# Shaping a minibinder against a Nonomuraea beta/gamma crystallin

A phenylalanine on a loop marks the binding site on this beta/gamma crystallin from Nonomuraea. A 63-residue minibinder rests two helices against it and pairs a strand with a nearby strand of the target.

Target sequence: MQTILHRTAGVLAGAAVLTAPAPATAETPYAQASALISPYGYLENGENVVRTWRVDEGEYCVALDHSVNLEETQAIHATVVGEYRTARVLSVHLGAPRCEDWRGGGDVIGVQSRDVFNHGRDTAFYLTVS

Starting binder: KKKLRLDKNTIIVVDENLFVKEAKEALGGDAKAVAKLLSKSMQGMTEEHFQQIVEFFEEILKQ

In silico complex, binder last:
Amino acid sequence: MQTILHRTAGVLAGAAVLTAPAPATAETPYAQASALISPYGYLENGENVVRTWRVDEGEYCVALDHSVNLEETQAIHATVVGEYRTARVLSVHLGAPRCEDWRGGGDVIGVQSRDVFNHGRDTAFYLTVS
Amino acid sequence: KKKLRLDKNTIIVVDENLFVKEAKEALGGDAKAVAKLLSKSMQGMTEEHFQQIVEFFEEILKQ
């Protein structure tokens, strides 16, 4: 698949500053779904992601196409994109309560980004489901 | 980066380098303080989950 034309060549770097998104690692040719999500919750680029939205500062929902199989939750990877002055802790949740109003038929992944004091912080992130 | 899977539905991901610096400066490197704050935003937290989070951050903060 020619994912470079897919606009998945988005911004590299995250809280690790120099961390590439998971597709830039040499070992992930078979992602079922991918998304680059802006700090405001907009889907900047992706595959098999129907919608993304921000429900609160640093709190996001990522709705997947019905074709995506989540039987192996260990295949979900998330990383911060961009350079931030403060650390972000990402929490990834299947079936997040604040995303349960979604009625599109597929699974929804919840992502929270919080600082060291557990305050939500708007954060760009890259998410893959393999 | 470091990852902790608490159960089939919940994963925590952190960039340990930046986090270690900030946690040492702001919270004195106290892994229990970090775990207590994080646990306030999590549903279904068991005592076992809390201990997993404490141990996770204790290992990170040793660096």

Every structure and outcome here is a model's prediction, and none comes from an experiment. Each candidate makes one or two swaps in the binder and is compared with the working design, the best design up to that point.

## 1. Candidate K1Q

With K1Q on the binder, predicted affinity increases relative to the starting design. Lysine only rests against target T79, whereas glutamine keeps that contact and adds a hydrogen bond. The neutral amide plausibly suits this small polar partner better. K1Q enters the working design.

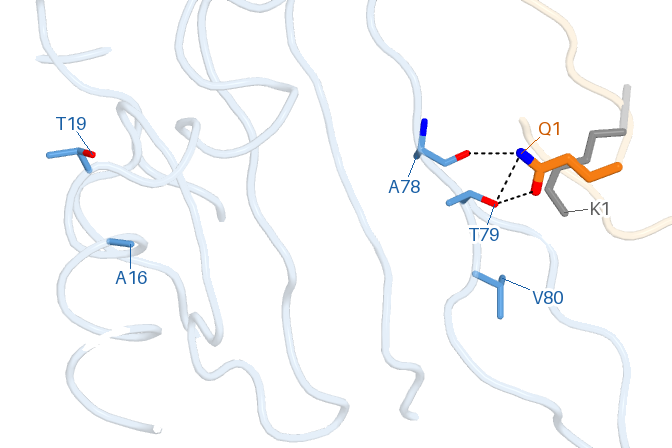
K1Q near target A78, T79 and V80, with the old side chain gray, the new one orange and target residues blue. Throughout, dashed lines are the polar contacts of just the one model drawn; the text goes by what most predictions agree on, which may be fewer bonds.

## 2. Candidate A26Y+L37K

When A26Y+L37K is modeled, the complex is greatly stabilized. Both positions still meet target F117, but tyrosine offers it a ring in place of a methyl group. Binder K37 retains the backbone hydrogen bond to target N118 and now also lies against that residue.

Elsewhere, binder Q1 moves its hydrogen bond from target T79 to the V80 backbone, and binder K3 gains one to the backbone of target A78. Fuller coverage of the phenylalanine loop may explain the gain, though neither swap can be credited alone. Both are carried forward.

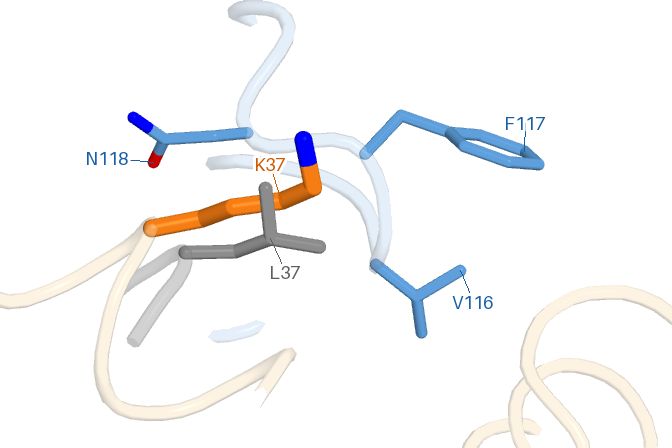
L37K beside target V116, F117 and N118.

## 3. Candidate L38I

L38I is predicted to leave the binder holding the target far less tightly. Either isomer contacts target V89, but binder K8 loses target A75, and binder L18 loses target T86. Isoleucine branches close to the backbone and may sit less comfortably in the second helix, although the local contacts do not explain so large a drop. L38 stays.

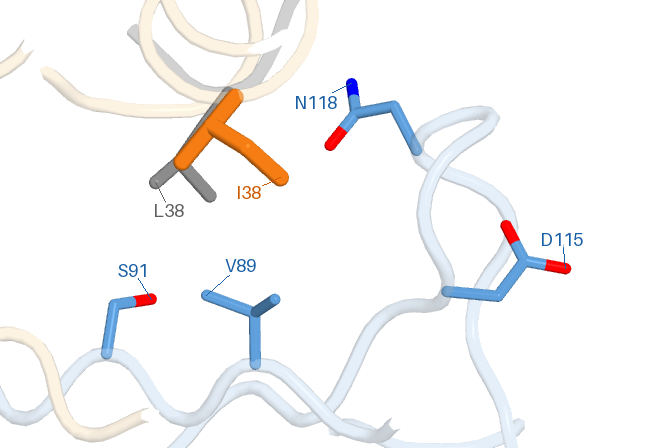
L38I among target V89, S91, D115 and N118.

## 4. Candidate E22Y+Y26L

The takeaway for E22Y+Y26L is that predicted binding deteriorates sharply. In the working design, E22 fits against target T86, A87 and V116 and hydrogen-bonds to the A87 backbone, while binder Y26 covers target F117. The candidate cannot be placed reliably on the target, so its contacts cannot apportion the blame. Neither swap is kept.

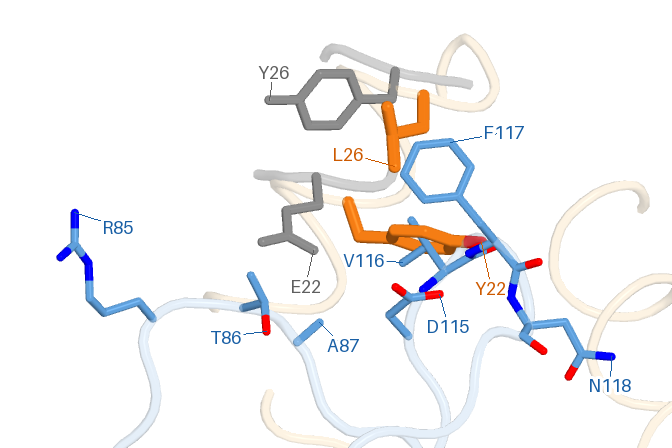
E22Y+Y26L laid onto the earlier design's pose, near target T86, A87, V116 and F117.

## 5. Candidate K3D+F19V

The call for K3D+F19V is that computed binding is far down. Lysine's hydrogen bonds to target T79 and the A78 backbone give way to an aspartate that only grazes H77. Valine merely brushes target A87 and V89, where phenylalanine sits firmly against V89 and V116. Both replacements may be too short, and the pair is set aside.

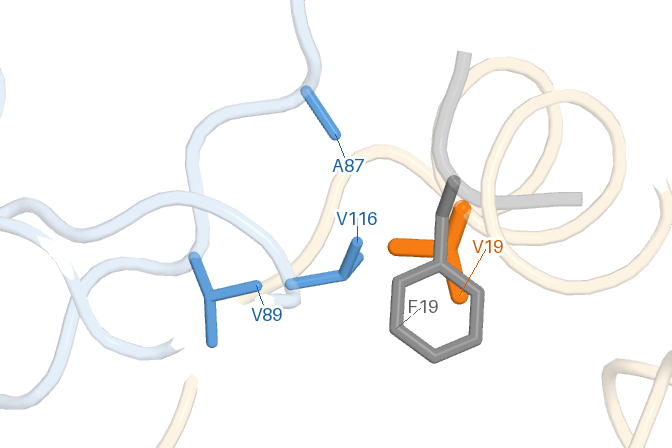
F19V facing target A87, V89 and V116.

## 6. Candidate Q1N

Binding after Q1N is, by prediction, greatly reduced. Asparagine preserves the hydrogen bond to the backbone of target V80 but, being one methylene shorter, no longer nestles against that residue. Contacts of binder K8 with target A75 and binder M42 with target S91 also disappear. Reach seems to matter along with the amide, so Q1 remains.

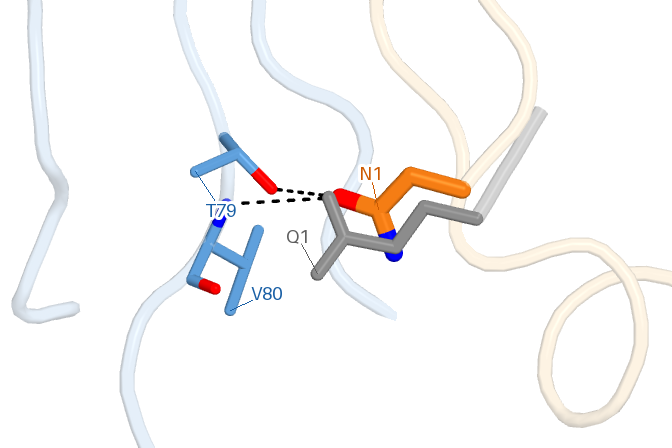
Q1N next to target T79 and V80.

## 7. Candidate K8V

With K8V on the binder, predicted affinity roughly matches that of the working design. Lysine hydrogen-bonds to the backbone of target L70 and E71, and its main chain pairs with target I76. Valine only skims this region, while binder L18 and L38 gain contacts with target R85 and N118, respectively. The lysine's bonds appear dispensable or compensated, but with no gain, K8 stays.

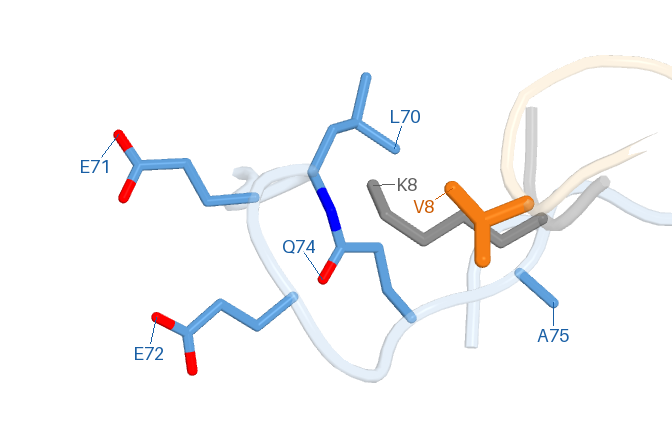
K8V by target L70, E71, E72, Q74 and A75.

## 8. Candidate E22Y

When E22Y is modeled alone, the complex is strongly destabilized. Again no dependable bound arrangement emerges, so this swap is damaging even with binder Y26 intact. A bulky ring probably cannot fit where glutamate tucks against target T86, A87 and V116. The swap is dropped.

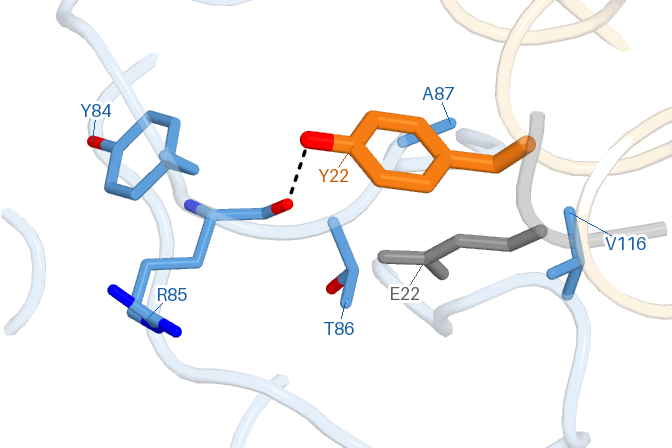
E22Y near target R85, T86, A87 and V116.

## 9. Candidate N9K+I11L

N9K+I11L is expected to leave the binder holding the target about as tightly. The new lysine reaches target L70 and I76 and hydrogen-bonds to the E71 and Q74 backbones, while binder K8 loses its bonds to target L70 and E71. Leucine shifts side-chain contact from target V92 to H77 and A78. Main-chain pairing with target V92 and L94 survives, suggesting an even trade around an intact strand. The working design is unchanged.

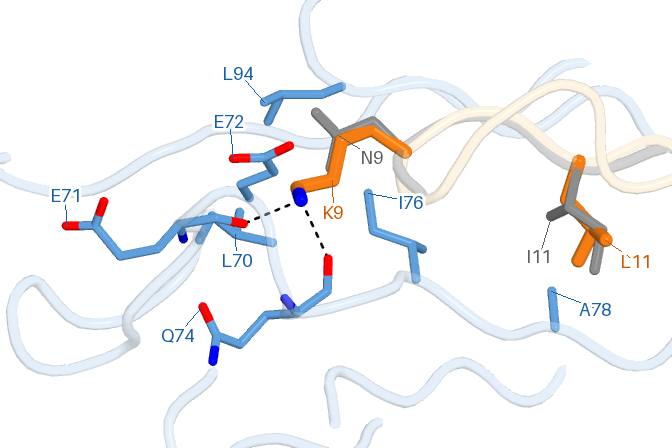
N9K+I11L with target L70, E71, Q74, I76, A78 and L94.

## 10. Candidate K8D

For K8D, the takeaway is a steep deterioration in modeled binding. Aspartate makes only glancing contact with target Q74, A75 and I76. Valine gives up the same lysine bonds at no evident cost, so charge is the likelier cause: a carboxylate here would lie near the target's acidic E71 and E72. K8 is retained.

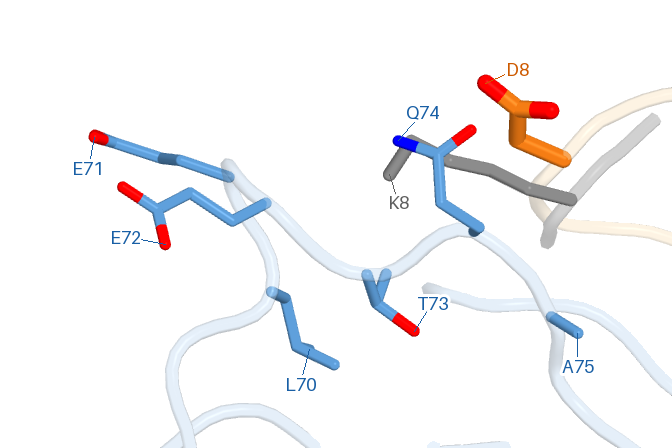
K8D beside the target loop from L70 to A75.

## 11. Candidate K3I

For K3I, the call is that predicted binding is down. Isoleucine's side chain cannot replace lysine's hydrogen bonds to target T79 and the A78 backbone, and it scarcely reaches A78. Binder K8 also loses its bonds to target L70 and E71. A long hydrogen-bond donor seems to suit this position, and K3 stays.

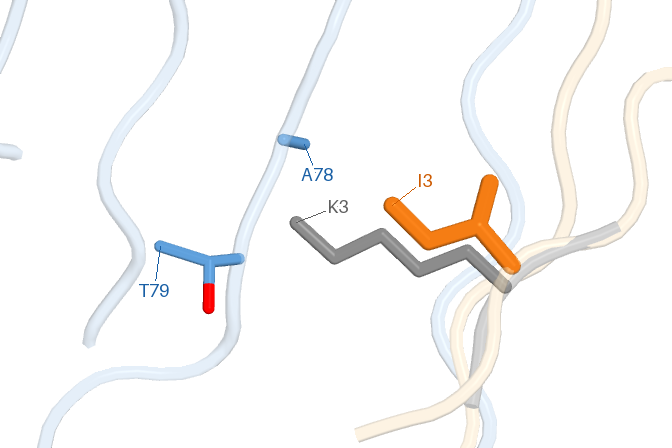
K3I alongside target A78 and T79.

## 12. Candidate V20L

Binding after V20L is essentially unchanged in the prediction. Neither side chain makes lasting contact with the target, which probably explains why the extra carbon matters so little. The working design keeps V20.

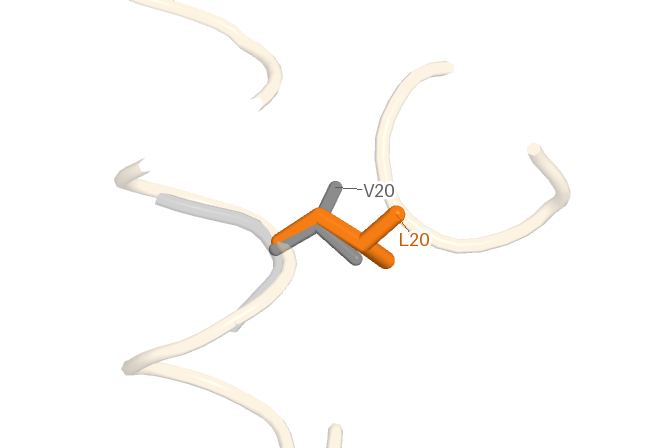
V20L, with no target residue close enough to be drawn.

## 13. Candidate F19I

With F19I on the binder, computed affinity falls far below that of the working design. Phenylalanine spans target V89 and V116, whereas isoleucine settles against A87. In the same binder helix, L18 loses target T86 and L27 loses target V116. Hydrophobicity without the ring's shape and reach appears insufficient, so F19 remains.

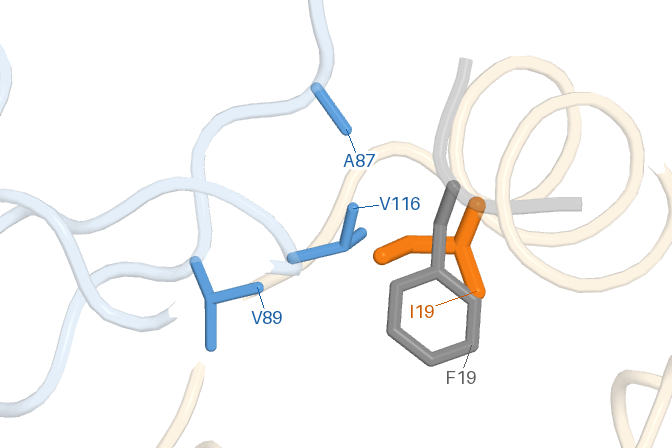
F19I opposite target A87, V89 and V116.

## 14. Candidate E22N

When E22N is modeled, the complex is greatly destabilized. Asparagine still hydrogen-bonds to the backbone of target A87 and touches V116, but the close fit against T86 and A87 is gone. Binder K8 also loosens its hold on the target loop. Glutamate's length or charge evidently supplies something beyond the hydrogen bond, and E22 is kept.

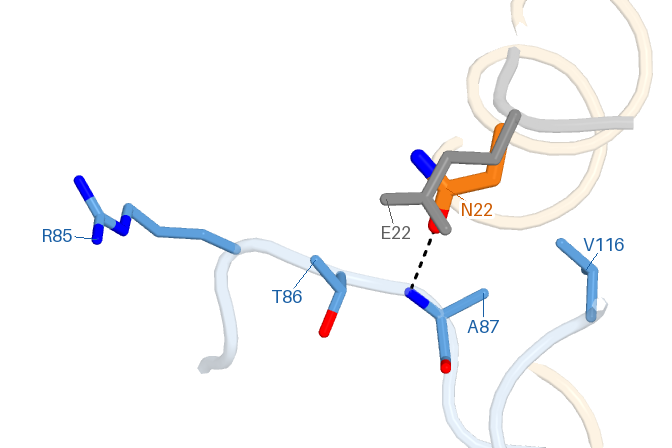
E22N by target R85, T86, A87 and V116.

## 15. Candidate R5A

In the model, R5A leaves the binder gripping the target much less tightly. Arginine, on the first strand, hydrogen-bonds to target H77 and the I76 backbone, while alanine makes no persistent contact. Binder K3 also loses its bonds to target A78 and T79, suggesting that arginine helps hold the whole strand in place. R5 stays.

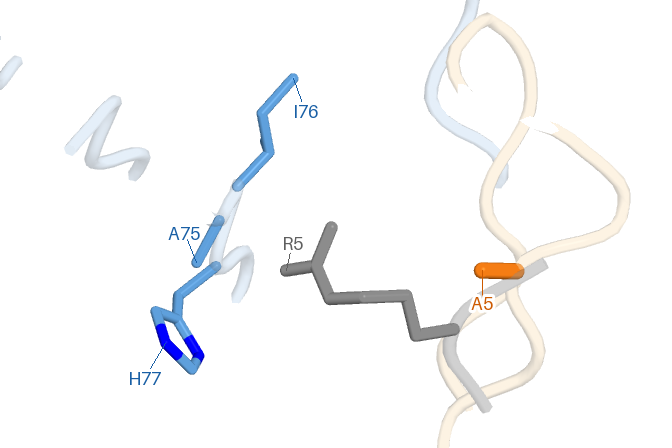
R5A near target A75, I76 and H77.

## 16. Candidate A23E

The takeaway for A23E is that expected binding deteriorates severely. Alanine, in the first helix, lies just within reach of target V116, and the glutamate candidate has no trustworthy placement. There may be too little room for a larger, charged group, though no new contacts are available to confirm this. A23 is retained.

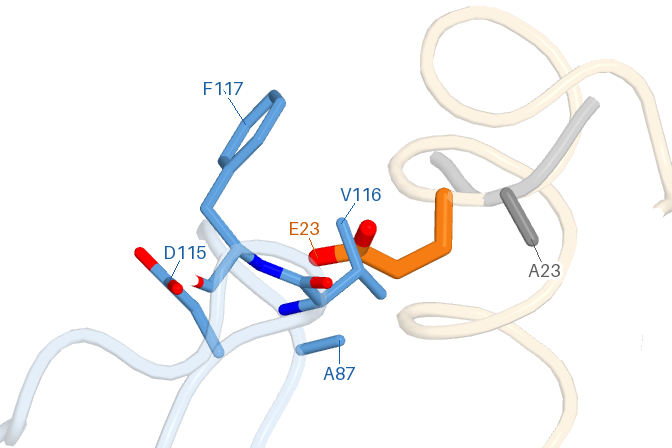
A23E laid onto the earlier design's pose, near target A87, D115, V116 and F117.

## 17. Candidate Q1N+K8R

The call for Q1N+K8R is that modeled binding is sharply down. Asparagine now only brushes target T79 and V80. Arginine hydrogen-bonds to the backbone of target E71 and T73, but the main-chain pairing with target I76 is lost. Because Q1N alone is already costly, arginine's own effect remains unclear. Neither swap is adopted.

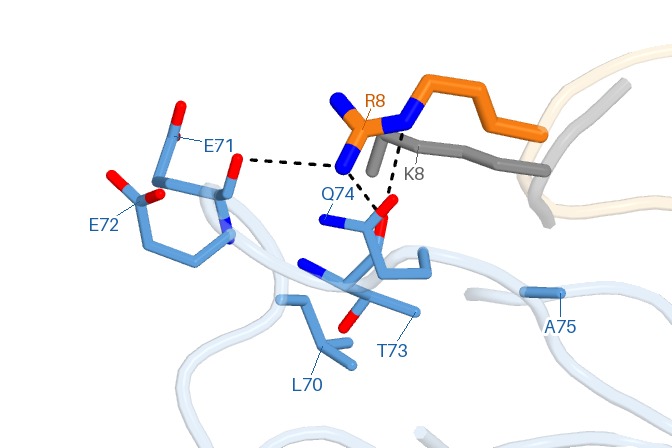
K8R beside target E71, T73 and neighboring loop residues.

## 18. Candidate L27Y

Binding after L27Y is, by prediction, improved. Leucine leans on target V116 and F117. Tyrosine gives up F117 but stays against V116 and hydrogen-bonds to its backbone. Binder L38 also gains target V116 and N118, and binder L18 gains target R85. A ring tipped with a hydroxyl plausibly suits a loop offering both a nonpolar side chain and an accessible backbone. L27Y joins the working design.

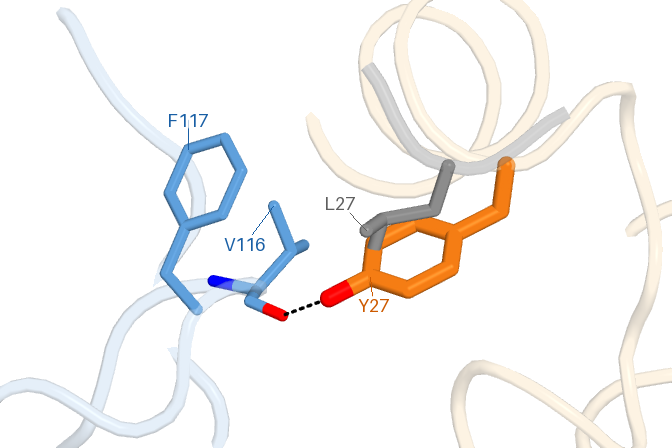
L27Y with target V116 and F117.

## 19. Candidate F19Y

With F19Y on the binder, predicted affinity decreases greatly relative to the working design. Only a hydroxyl is added to the ring that spans target V89 and V116, yet the model finds no convincing bound arrangement. Crowding or burial of a polar group between the valines is a reasonable guess at the cause. F19 stays.

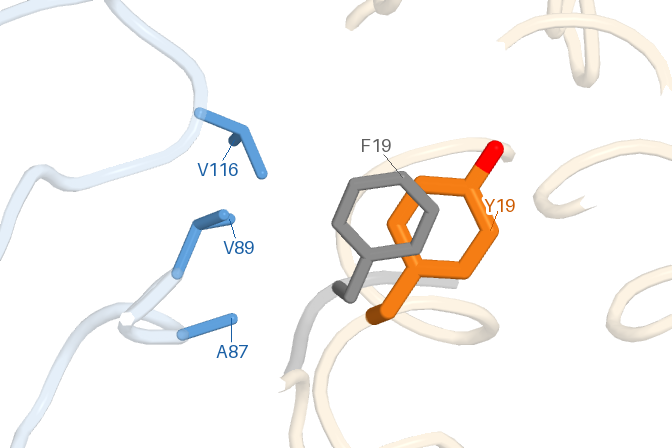
F19Y near target A87, V89 and V116.

## The resulting design

The best design overall is candidate 18, which carries K1Q+A26Y+L27Y+L37K and is predicted to bind far better than the start, with a confidently modeled interface.

Final binder: QKKLRLDKNTIIVVDENLFVKEAKEYYGGDAKAVAKKLSKSMQGMTEEHFQQIVEFFEEILKQ

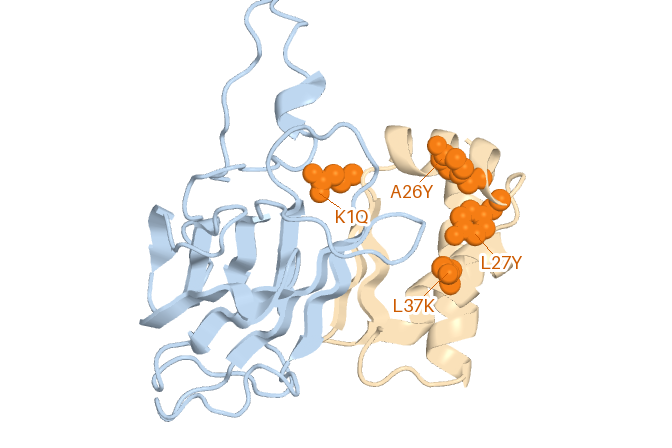
The whole final complex, with the target pale blue, the binder pale orange and side chains that differ from the start as orange spheres.

## What this target wants from a binder

The predictions favor a close fit around target A87, V89, V116 and F117. On the binder, that means phenylalanine at 19 to span the valines, glutamate at 22 against the target backbone, and a small residue at 23. Tyrosine at 27 adds a hydrogen bond to the target loop, binder Y26 and K37 are favored as a pair around target F117, and leucine is preferred at 38.

The binder's second strand and adjoining loop pair through their main chain with target L90, V92 and L94. Along target I76 to V80, the models favor long polar side chains that reach the backbone, namely binder Q1, K3 and R5. There is more freedom elsewhere, since K8V, V20L and N9K+I11L each change predicted binding little.

The predictions argue against shortening binder positions 1, 3 or 5, placing an acid at 8 or 23, or using beta-branched residues at 19 or 38. They also disfavor asparagine at 22 and tyrosine at 19 or 22, even though tyrosine is welcome farther along the same helix.